# Antibody Fv design against a Coriobacteriaceae transcriptional regulator

Target sequence: MPIVMRLDRVMADRKMSSLELAEKVGISPVNISRIKTGRLKGIRFSTLTAMCEALHCKPGDIIDYMSDDEYAEAFGAASGAEHDSGSSGRA

Starting Fv, with heavy (HC) and light (LC) chains each numbered sequentially: VH: EVQLVESGGGLVQPGGSLKLSCAASGFTFKDAEVHWVRQASGKGLEWVGRIKNYDNDYATAYAASMRGRLTISRDDSKNTAFLQMNSLKSDDTAMYYCVIEVEDPVYQWGQGTLVTVSS VL: DIVMTQSPLSLSVTPGEPASISCRSSQSLLNQQGYNLLEWYLQKPGQSPQPLIYLASNRASGVPDRFSGSGSGTDFTLKIIRVEAEDAGTYYCMQDLPEPFTFGQGTRLEIK

Co-folded model of the target and the binder:
């Protein structure tokens, strides 16, 4: 999944706890955790709006994109390189 | 205090049907993704399926071994998820658990409900 | 489906001695946010599975610090520094990266 959530960085920068953010946004701390750890695959625009309002940030601060090449570069050796698709995709 | 209580198990003949319930309390159920996992006596654990929350359109998914025989549903106003099982076979005999991520990021398991399919 | 392979399938340990259980996945469990989506559970006789380790290396609430998890990608290890009688049961690893969620076949730990 190439979309990456950067919520943990924004929360740290704003010194915002998961409980505090959950209350401000109106979702459970479990959903905050799933977003932070990449286990929640979808987010409503209304939830994203509330997060931006609570954290005083832009959607681009929370949502990022990581190409397969960027993933391999960041995590290639640690991921165990299950597939060698050519010269540039090596783990 | 978080509680997950399965019910609706019992003895059923092959070809029969059962509807299992998972009653939840102590957390915000409507935001949770609900999974069902089973375990035949003395055997390992097998994921059966799940239903997502409202924000993910209540989307369902099922294990290939169970496809076409299951319907997972939920009623958020009653904090309850359901597993409808049809065309039951003897190898569906197992303990059935509901499994929900309640706290970051740990899955909570209910006590299970036993389904016995006996000819 | 991701195949989860545990070893050993059974071990018998003298109280106070260490135990180590391996779990290998057929594909990397490291997601694009840098988390390994690997869980460890203990199922004591007559009970439902209870969480031990989440995200490969974090202890669940109430789990003694004699339990530790390590590993990344495809190779993971659960260690118990000093086994106690209450640790008896069957240990499972589970991945929740893609569906279907899959489990190791289990490792039965007996206390001598």
């Amino acid at each position: 999944m190439p979309i990456v959530m950067r919520l943990d960085r924004v929360m740290a920068d704003r010194k915002m706890s998961s409980l505090e953010l959950a209350e401000k946004v109106g979702i459970s701390p479990v959903n905050i955790s799933r977003i932070k750890t990449g286990r929640l695959k979808g987010i409503r625009f209304s939830t994203l709006t509330a997060m931006c309002e609570a954290l005083h940030c832009k959607p681009g601060d929370i949502i990022d994109y990581m190409s397969d090449d960027e993933y391999a570069e960041a995590f290639g050796a640690a991921s165990g390189a299950e597939h060698d698709s050519g010269s540039s995709g090596r783990a | 205090e978080v509680q997950l209580v399965e019910s609706g198990g019992g003895l059923v003949q092959p070809g029969g049907s059962l509807k299992l319930s998972c009653a939840a309390s102590g957390f915000t159920f409507k935001d949770a993704e609900v999974h069902w996992v089973r375990q035949a006596s003395g055997k390992g654990l097998e994921w059966v399926g799940r239903i997502k929350n409202y924000d993910n359109d209540y989307a369902t998914a099922y294990a290939a071994s169970m496809r076409g025989r299951l319907t997972i549903s939920r009623d958020d106003s009653k904090n309850t998820a359901f597993l409808q099982m049809n065309s039951l076979k003897s190898d569906d005999t197992a303990m059935y658990y509901c499994v929900i991520e309640v706290e970051d990021p740990v899955y909570q398991w209910g006590q299970g409900t036993l389904v016995t399919v006996s000819s | 489906d991701i195949v989860m392979t545990q070893s050993p399938l059974s071990l018998s340990v003298t109280p106070g001695e260490p135990a180590s259980i391996s779990c290998r996945s057929s594909q990397s469990l490291l997601n694009q946010q840098g988390y390994n989506l690997l869980e460890w559970y203990l199922q004591k006789p007559g009970q439902s599975p209870q969480p031990l380790i989440y995200l490969a290396s974090n202890r669940a609430s109430g789990v003694p610090d004699r339990f530790s998890g390590s590993g990344s990608g495809t190779d993971f290890t659960l260690k118990i520094i000093r086994v106690e009688a209450e640790d008896a049961g069957t240990y499972y690893c589970m991945q929740d990266l893609p569906e279907p969620f899959t489990f190791g076949q289990g490792t039965r730990l007996e206390i001598k």

All structures and binding outcomes here come from computed predictions, not measurements.

## LC Q33F

LC Q33F replaces a polar amide in CDR-L1 with an aromatic ring. The starting design, our first baseline, has no reliable placement on the target, so the glutamine has no assignable partners. Once the mutation is introduced, the Fv is predicted to become a weaker binder. Its placement is also uncertain, leaving no contacts to explain the result. The mutation is dropped.

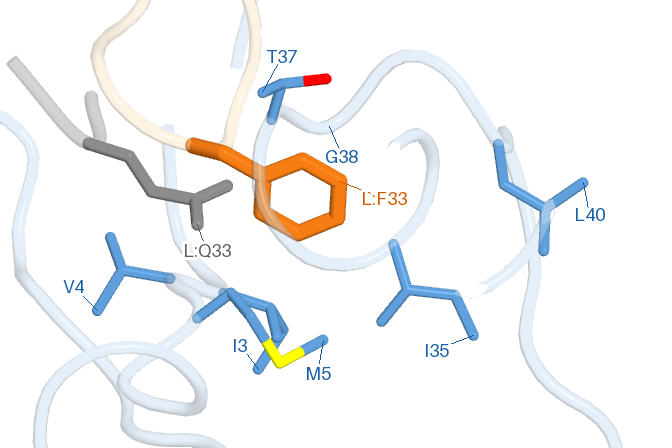
LC Q33F near target M5, T37 and G38, with the old side chain in gray, the new one in orange and target residues in blue. The close-ups each come from a single predicted structure, whose polar contacts are dashed; a bond that most other predictions lack is treated as absent in the text.

## HC D104S

HC D104S removes a negative charge from CDR-H3, at a position whose partners are still unknown. Placed in the baseline, it favorably shifts predicted binding. The Fv now adopts a credible pose, with the serine resting against target V30 and hydrogen bonding to target S33 and R39. A neutral polar group may settle against this helix more easily than a carboxylate, which is costly to strip of water. This becomes the baseline.

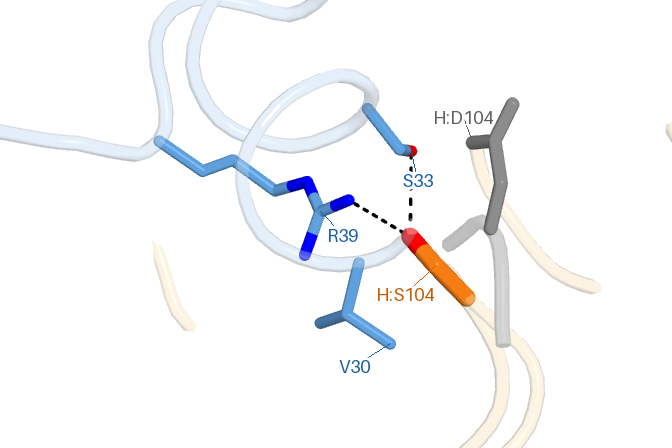
HC D104S with target V30, S33 and R39.

## HC D55F

Consider HC D55F in CDR-H2, where the aspartate's backbone hydrogen bonds to target R44. Predicted affinity is neither appreciably raised nor lowered. Phenylalanine keeps the bond, probably because a main-chain contact depends little on the side chain. The baseline stays.

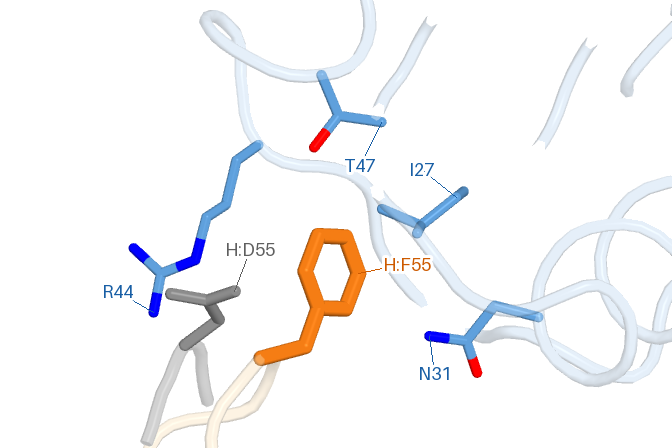
HC D55F with target N31, R44 and T47.

## HC D31A, HC S104T and LC Y35Q

HC D31 in CDR-H1 lies against target S28, and HC S104 contacts target V30, S33 and R39. LC Y35 in CDR-L1 hydrogen bonds to target D8 and leans on target T37. Together, HC D31A, HC S104T and LC Y35Q produce far looser predicted binding than the baseline. The Fv can no longer be placed reliably. Disturbing three contact points at once may be too much, but none can be singled out, and all are discarded.

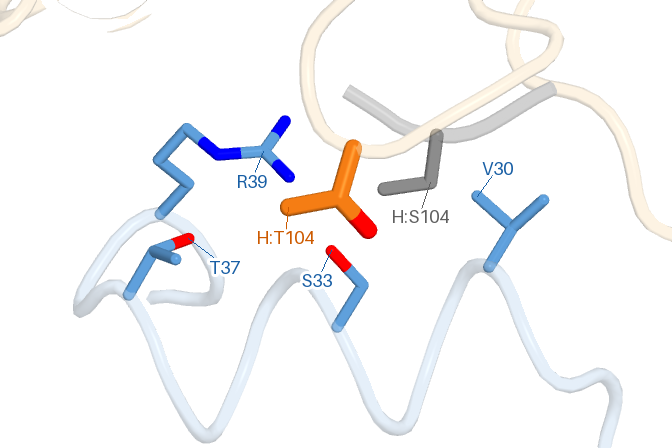
HC S104T with target V30, S33, T37 and R39, with the variant overlaid on the earlier design's pose.

## LC N31S

LC N31S shortens a CDR-L1 residue that hydrogen bonds to the backbone of target T37. Predicted binding afterward is about the same. Serine makes that bond too, so either small polar residue appears adequate. Elsewhere, LC D96 gains a salt bridge to target R39, while HC S104 loses its bond to that arginine and LC Q33 loses contacts with target M5 and I35. The baseline keeps asparagine.

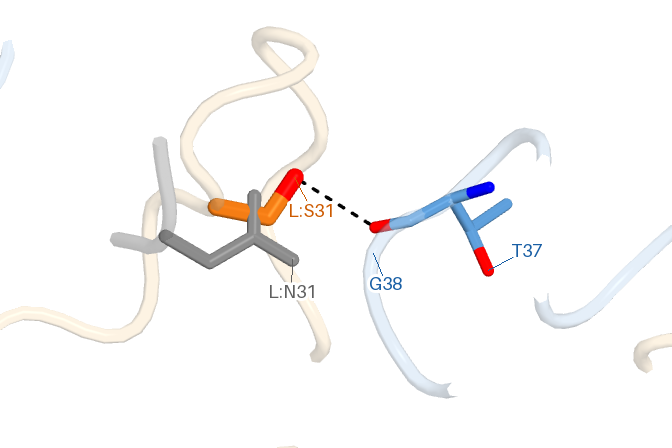
LC N31S with target T37 and G38.

## HC K52Y, HC N53L and LC L30V

This trial combines HC K52Y and HC N53L, at CDR-H2 positions with no lasting target contact, with LC L30V in CDR-L1. LC L30 lies against target F75 and hydrogen bonds through its backbone to target Y71. The model says the combination strengthens the interface.

HC Y52 now packs against target K41, HC L53 grazes target N31 and R34, and LC V30 keeps the leucine's contacts. Nearby, HC D31 gains a backbone bond to target R34, and HC Y54 takes over the backbone bond to target R44 from HC D55. Exchanging a lysine for a ring beside a target lysine plausibly helps, though the trial isolates no mutation. All three carry forward.

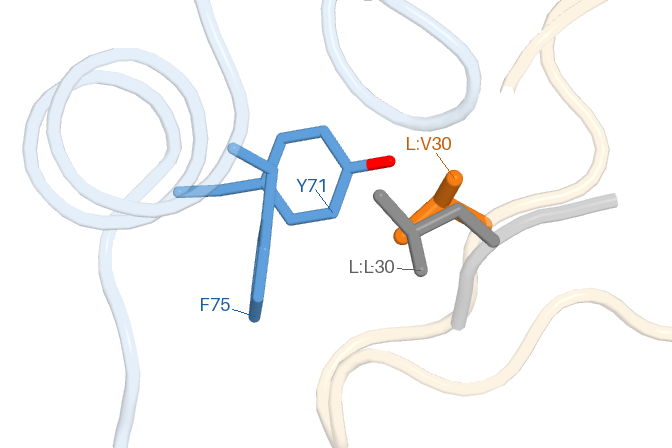
LC L30V with target Y71 and F75.

## HC Y52R, HC D55E and HC S104N

In the baseline, HC Y52 rests on target K41, HC D55 forms a salt bridge with target R44, and HC S104 contacts target V30 and S33. Once HC Y52R, HC D55E and HC S104N are introduced, the Fv is expected to bind more weakly.

HC R52 still touches target K41, bringing like charges together. HC E55 contacts target R44 and T47 without the salt bridge, and HC N104 bonds to target S33 and R39. HC E33 also loses its salt bridge to target R34. Poorer charge pairing is a possible cause, but its source is unresolved. The set is dropped.

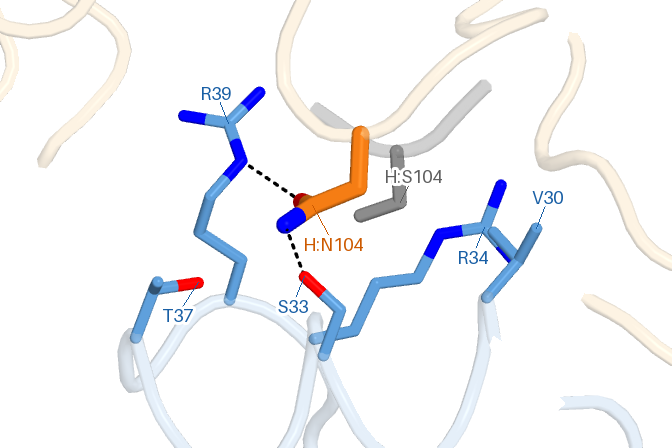
HC S104N with target V30, S33, R34, T37 and R39.

## LC Y35S

LC Y35S removes a ring that sits against target T37. Placed in the baseline, it leaves predicted binding about where it was. The serine hydrogen bonds to that threonine's backbone, perhaps making up for the ring and for HC contacts lost at target S28, V30 and R34. Tyrosine appears dispensable here, but stays in the baseline.

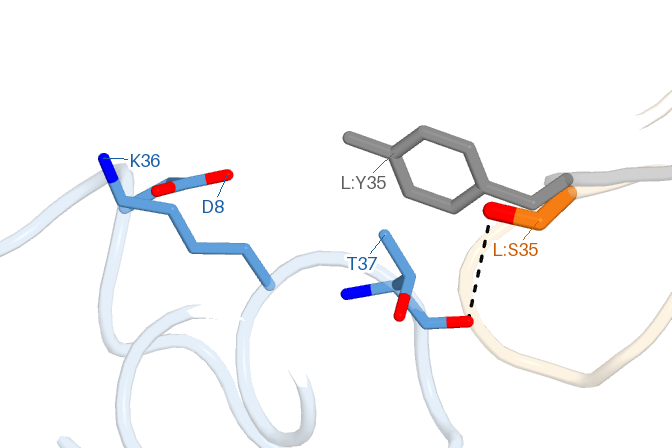
LC Y35S with target D8, K36 and T37.

## HC S104Q

Consider HC S104Q, which lengthens a residue that touches target V30 and bonds through its backbone to target S33. Computed affinity is essentially unchanged. Glutamine packs against both residues without that bond, suggesting that the site has room for a longer neutral side chain. Serine is retained.

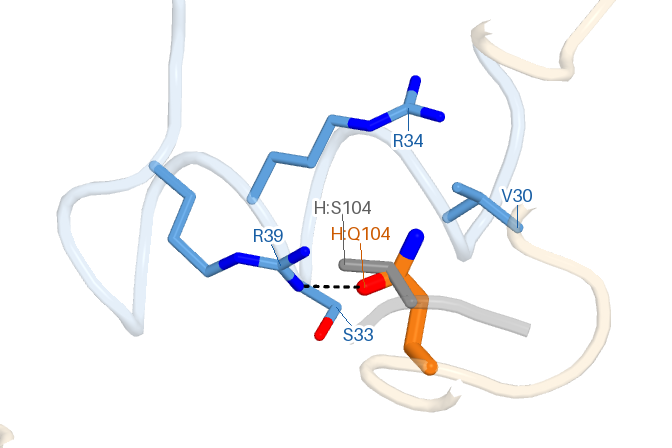
HC S104Q with target V30, S33, R34 and R39.

## LC Q32Y

LC Q32 in CDR-L1 sits among target M1, P2, M66 and Y71, hydrogen bonding to the backbones of both methionines. Compared with the baseline, LC Q32Y produces tighter predicted binding. Tyrosine touches the same four residues and trades the backbone bonds for one to target D68. A broad ring probably fills this largely nonpolar patch better than a flexible amide. The mutation joins the baseline.

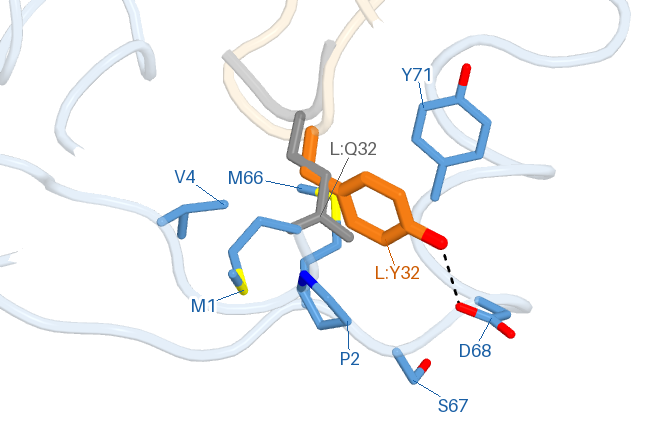
LC Q32Y with target M1, P2, M66, D68 and Y71.

## LC V30T

LC V30T adds polarity to a residue that rests on target F75 and makes a backbone bond to target Y71. Modelled binding after the mutation is much the same. Both contacts survive, likely because threonine has nearly the shape of valine, although HC S104 loses a bond to target S33. Valine stays.

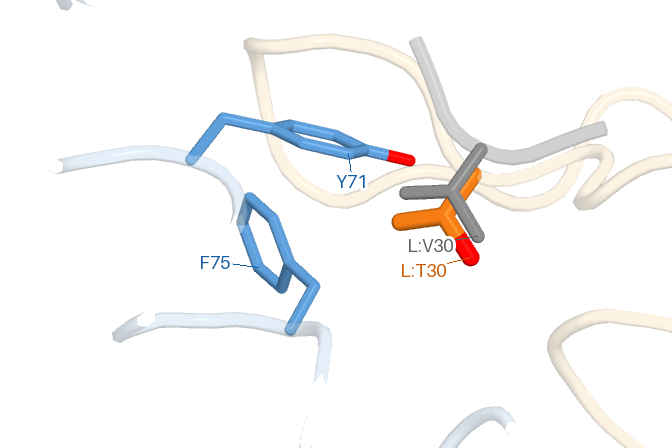
LC V30T with target Y71 and F75.

## HC S104D, LC V30L and LC Y32I

HC S104D and LC V30L restore starting residues, while LC Y32I swaps a ring for a branched chain. Beforehand, HC S104 contacts target V30, S33 and R39, LC V30 contacts target Y71 and F75, and LC Y32 fills the nonpolar patch beside target D68. The model says these mutations greatly weaken the interface.

HC D104 forms a salt bridge with target R39 but leaves target V30, and LC L30 keeps the valine's contacts. LC I32 reaches target V4 but loses target M1 and D68. The result fits the earlier preferences for serine and tyrosine, though the blame cannot be divided. None is kept.

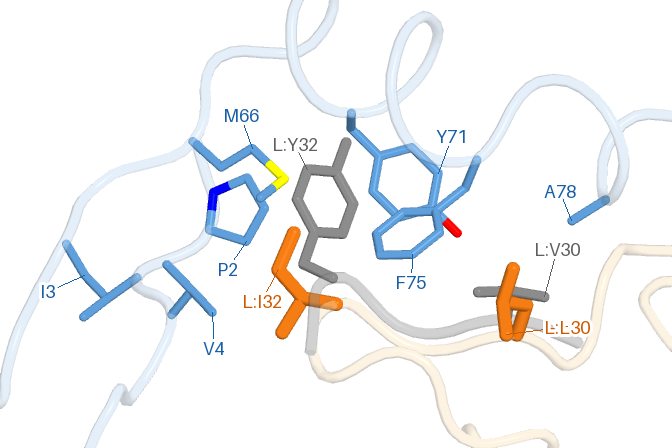
LC Y32I and LC V30L with target P2, V4, M66, Y71 and F75.

## HC P105S

HC P105 in CDR-H3 lies against target R39. Once HC P105S is introduced, the Fv becomes a tighter binder in the prediction. The new serine hydrogen bonds to that arginine. Its neighbor HC S104 gives up target V30 and a bond to target S33, instead packing against target S33 and R34 and bonding to target T37. HC D55 loses some packing on target R44. Removing proline may both supply a polar partner and let the loop resettle. This is the new baseline.

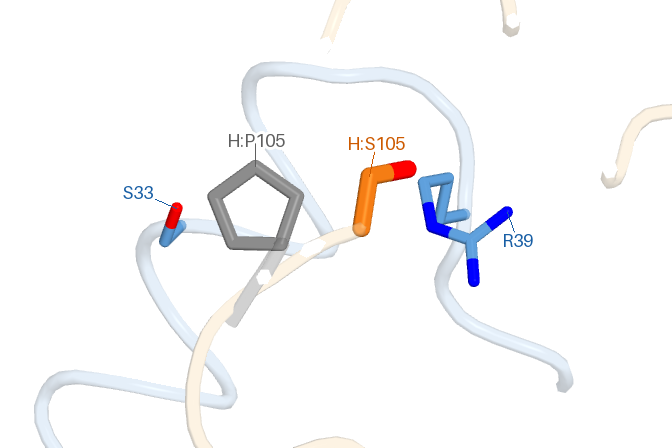
HC P105S with target S33 and R39.

## LC D96Y

LC D96 in CDR-L3 holds target R39 through a salt bridge and a backbone hydrogen bond. LC D96Y, placed in the baseline, unfavorably shifts predicted binding. Tyrosine merely rests against the arginine, and HC S104 loses its newly gained contacts with target S33, R34 and T37. The charge pair probably anchors this region, so aspartate stays.

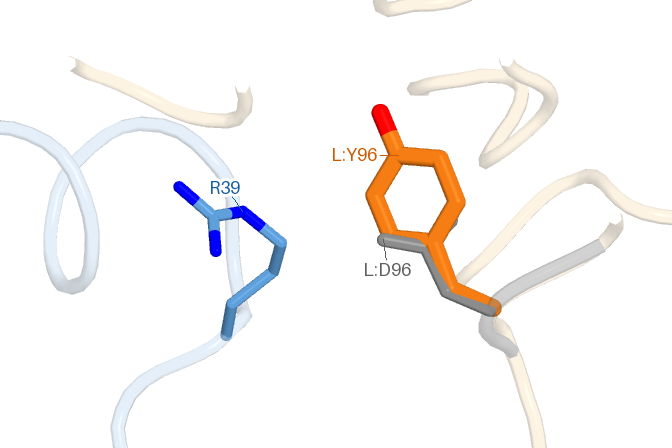
LC D96Y with target R39.

## LC L55E

Consider LC L55E in CDR-L2, where leucine only brushes target T37. Predicted affinity is sharply lowered. Glutamate forms a salt bridge with target R39, but LC D96 loses its backbone bond to that arginine, and HC S104 loses target R34 and T37. Since HC E101 and LC D96 already pair with the arginine, another acid may disrupt a well-satisfied network. The mutation is discarded.

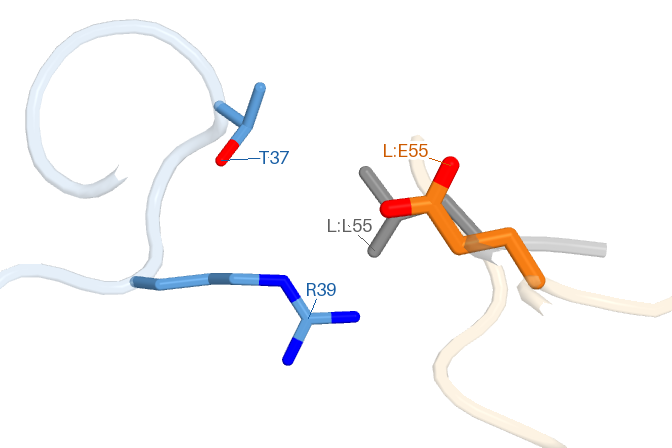
LC L55E with target T37 and R39.

## LC Y32F

LC Y32F removes the hydroxyl from a tyrosine that bonds to target D68 and packs among target M1, P2, M66 and Y71. It produces roughly equivalent predicted binding. Phenylalanine keeps the packing without the bond, which points to the ring as the useful feature. The baseline retains tyrosine.

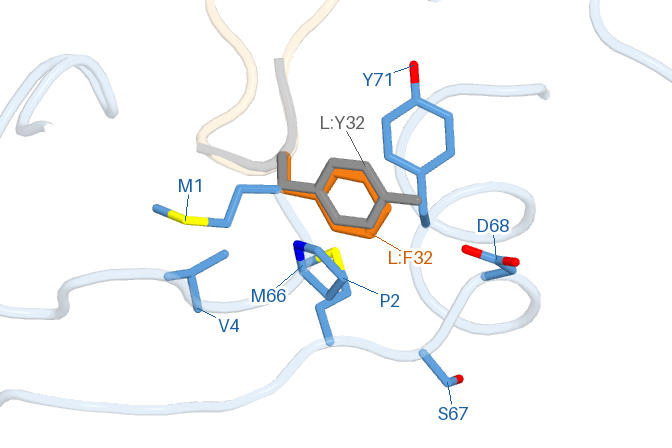
LC Y32F with target M1, P2, M66, D68 and Y71.

## HC D55K

HC D55K reverses the charge of a residue that forms a salt bridge with target R44. Computed binding after the mutation is weaker. Lysine loses that pairing and hydrogen bonds to target N31 instead. Phenylalanine was tolerated on an earlier baseline, so a positive charge near the arginine may matter more than the missing acid. Aspartate is kept.

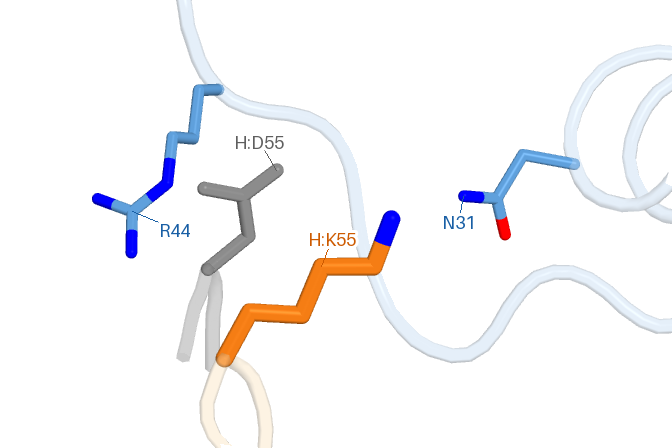
HC D55K with target N31 and R44.

## HC Y54Q, LC Q33W and LC L37W

HC Y54 in CDR-H2 barely reaches target R44. In CDR-L1, LC Q33 bonds to the backbone of target M5 and touches target T37 and G38, while LC L37 lies against target R39. The model says HC Y54Q, LC Q33W and LC L37W together weaken the interface substantially.

HC Q54 has no persistent partner. LC W33 bonds to the backbone of target I3 and spreads over target V4, M5 and I35 through G38, and LC W37 touches target T37 and R39. Meanwhile, the HC D55 salt bridge, the HC S105 bond to target R39 and the HC D31 contact with target S28 disappear. The bulky rings may displace the HC, though no mutation is isolated. All are dropped.

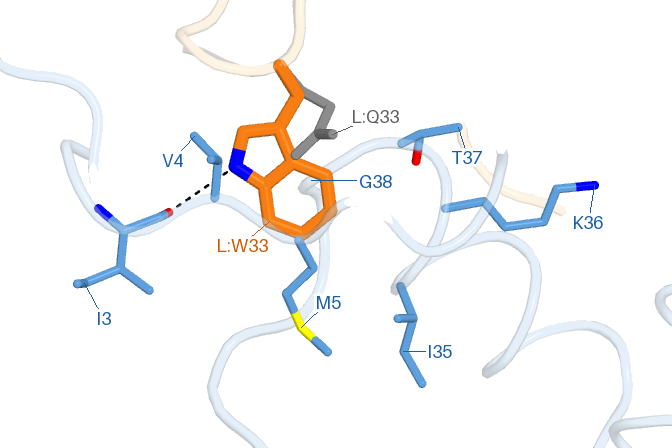
LC Q33W with target I3, V4, M5 and I35 through G38.

## The best design

Final sequence: VH: EVQLVESGGGLVQPGGSLKLSCAASGFTFKDAEVHWVRQASGKGLEWVGRIYLYDNDYATAYAASMRGRLTISRDDSKNTAFLQMNSLKSDDTAMYYCVIEVESSVYQWGQGTLVTVSS VL: DIVMTQSPLSLSVTPGEPASISCRSSQSLVNYQGYNLLEWYLQKPGQSPQPLIYLASNRASGVPDRFSGSGSGTDFTLKIIRVEAEDAGTYYCMQDLPEPFTFGQGTRLEIK

The best design carries HC K52Y, HC N53L, HC D104S, HC P105S, LC L30V and LC Q32Y. It is predicted to bind far better than the start, with moderate confidence in the modelled interface.

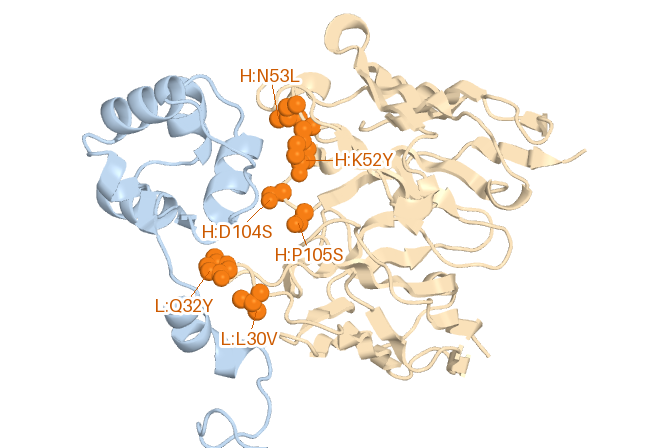
The final complex, with the target in pale blue, the Fv in pale orange and side chains that differ from the start as orange spheres.

## What this target wants from a binder

The predictions favor a polar network around target R39, with acids at HC E101 and LC D96 and hydrogen bonds from HC S104, HC S105 and HC Y107. Serine is preferred to proline at HC 105. HC 104 suits a neutral polar residue, with serine and glutamine performing alike.

They also favor an aromatic ring at LC 32, against target M1, P2, M66 and Y71, with the hydroxyl optional. Nearby, LC 30 accepts valine or threonine against target F75, and LC 31 accepts asparagine or serine for bonding to the backbone of target T37.

The target's other basic residues meet acids in the final model: target R34 pairs with HC E101, target K41 with HC E33, and target R44 with HC D55. HC Y52 adds packing on target K41, though its benefit is never tested alone.

The predictions argue against lysine at HC 55, aspartate at HC 104, an extra acid at LC 55 and trading the LC D96 acid for a ring. Large aromatics at LC 33 also look unpromising, on less direct evidence. A new salt bridge or a larger contact patch is no reason to keep a mutation if it unsettles the existing network around target R39.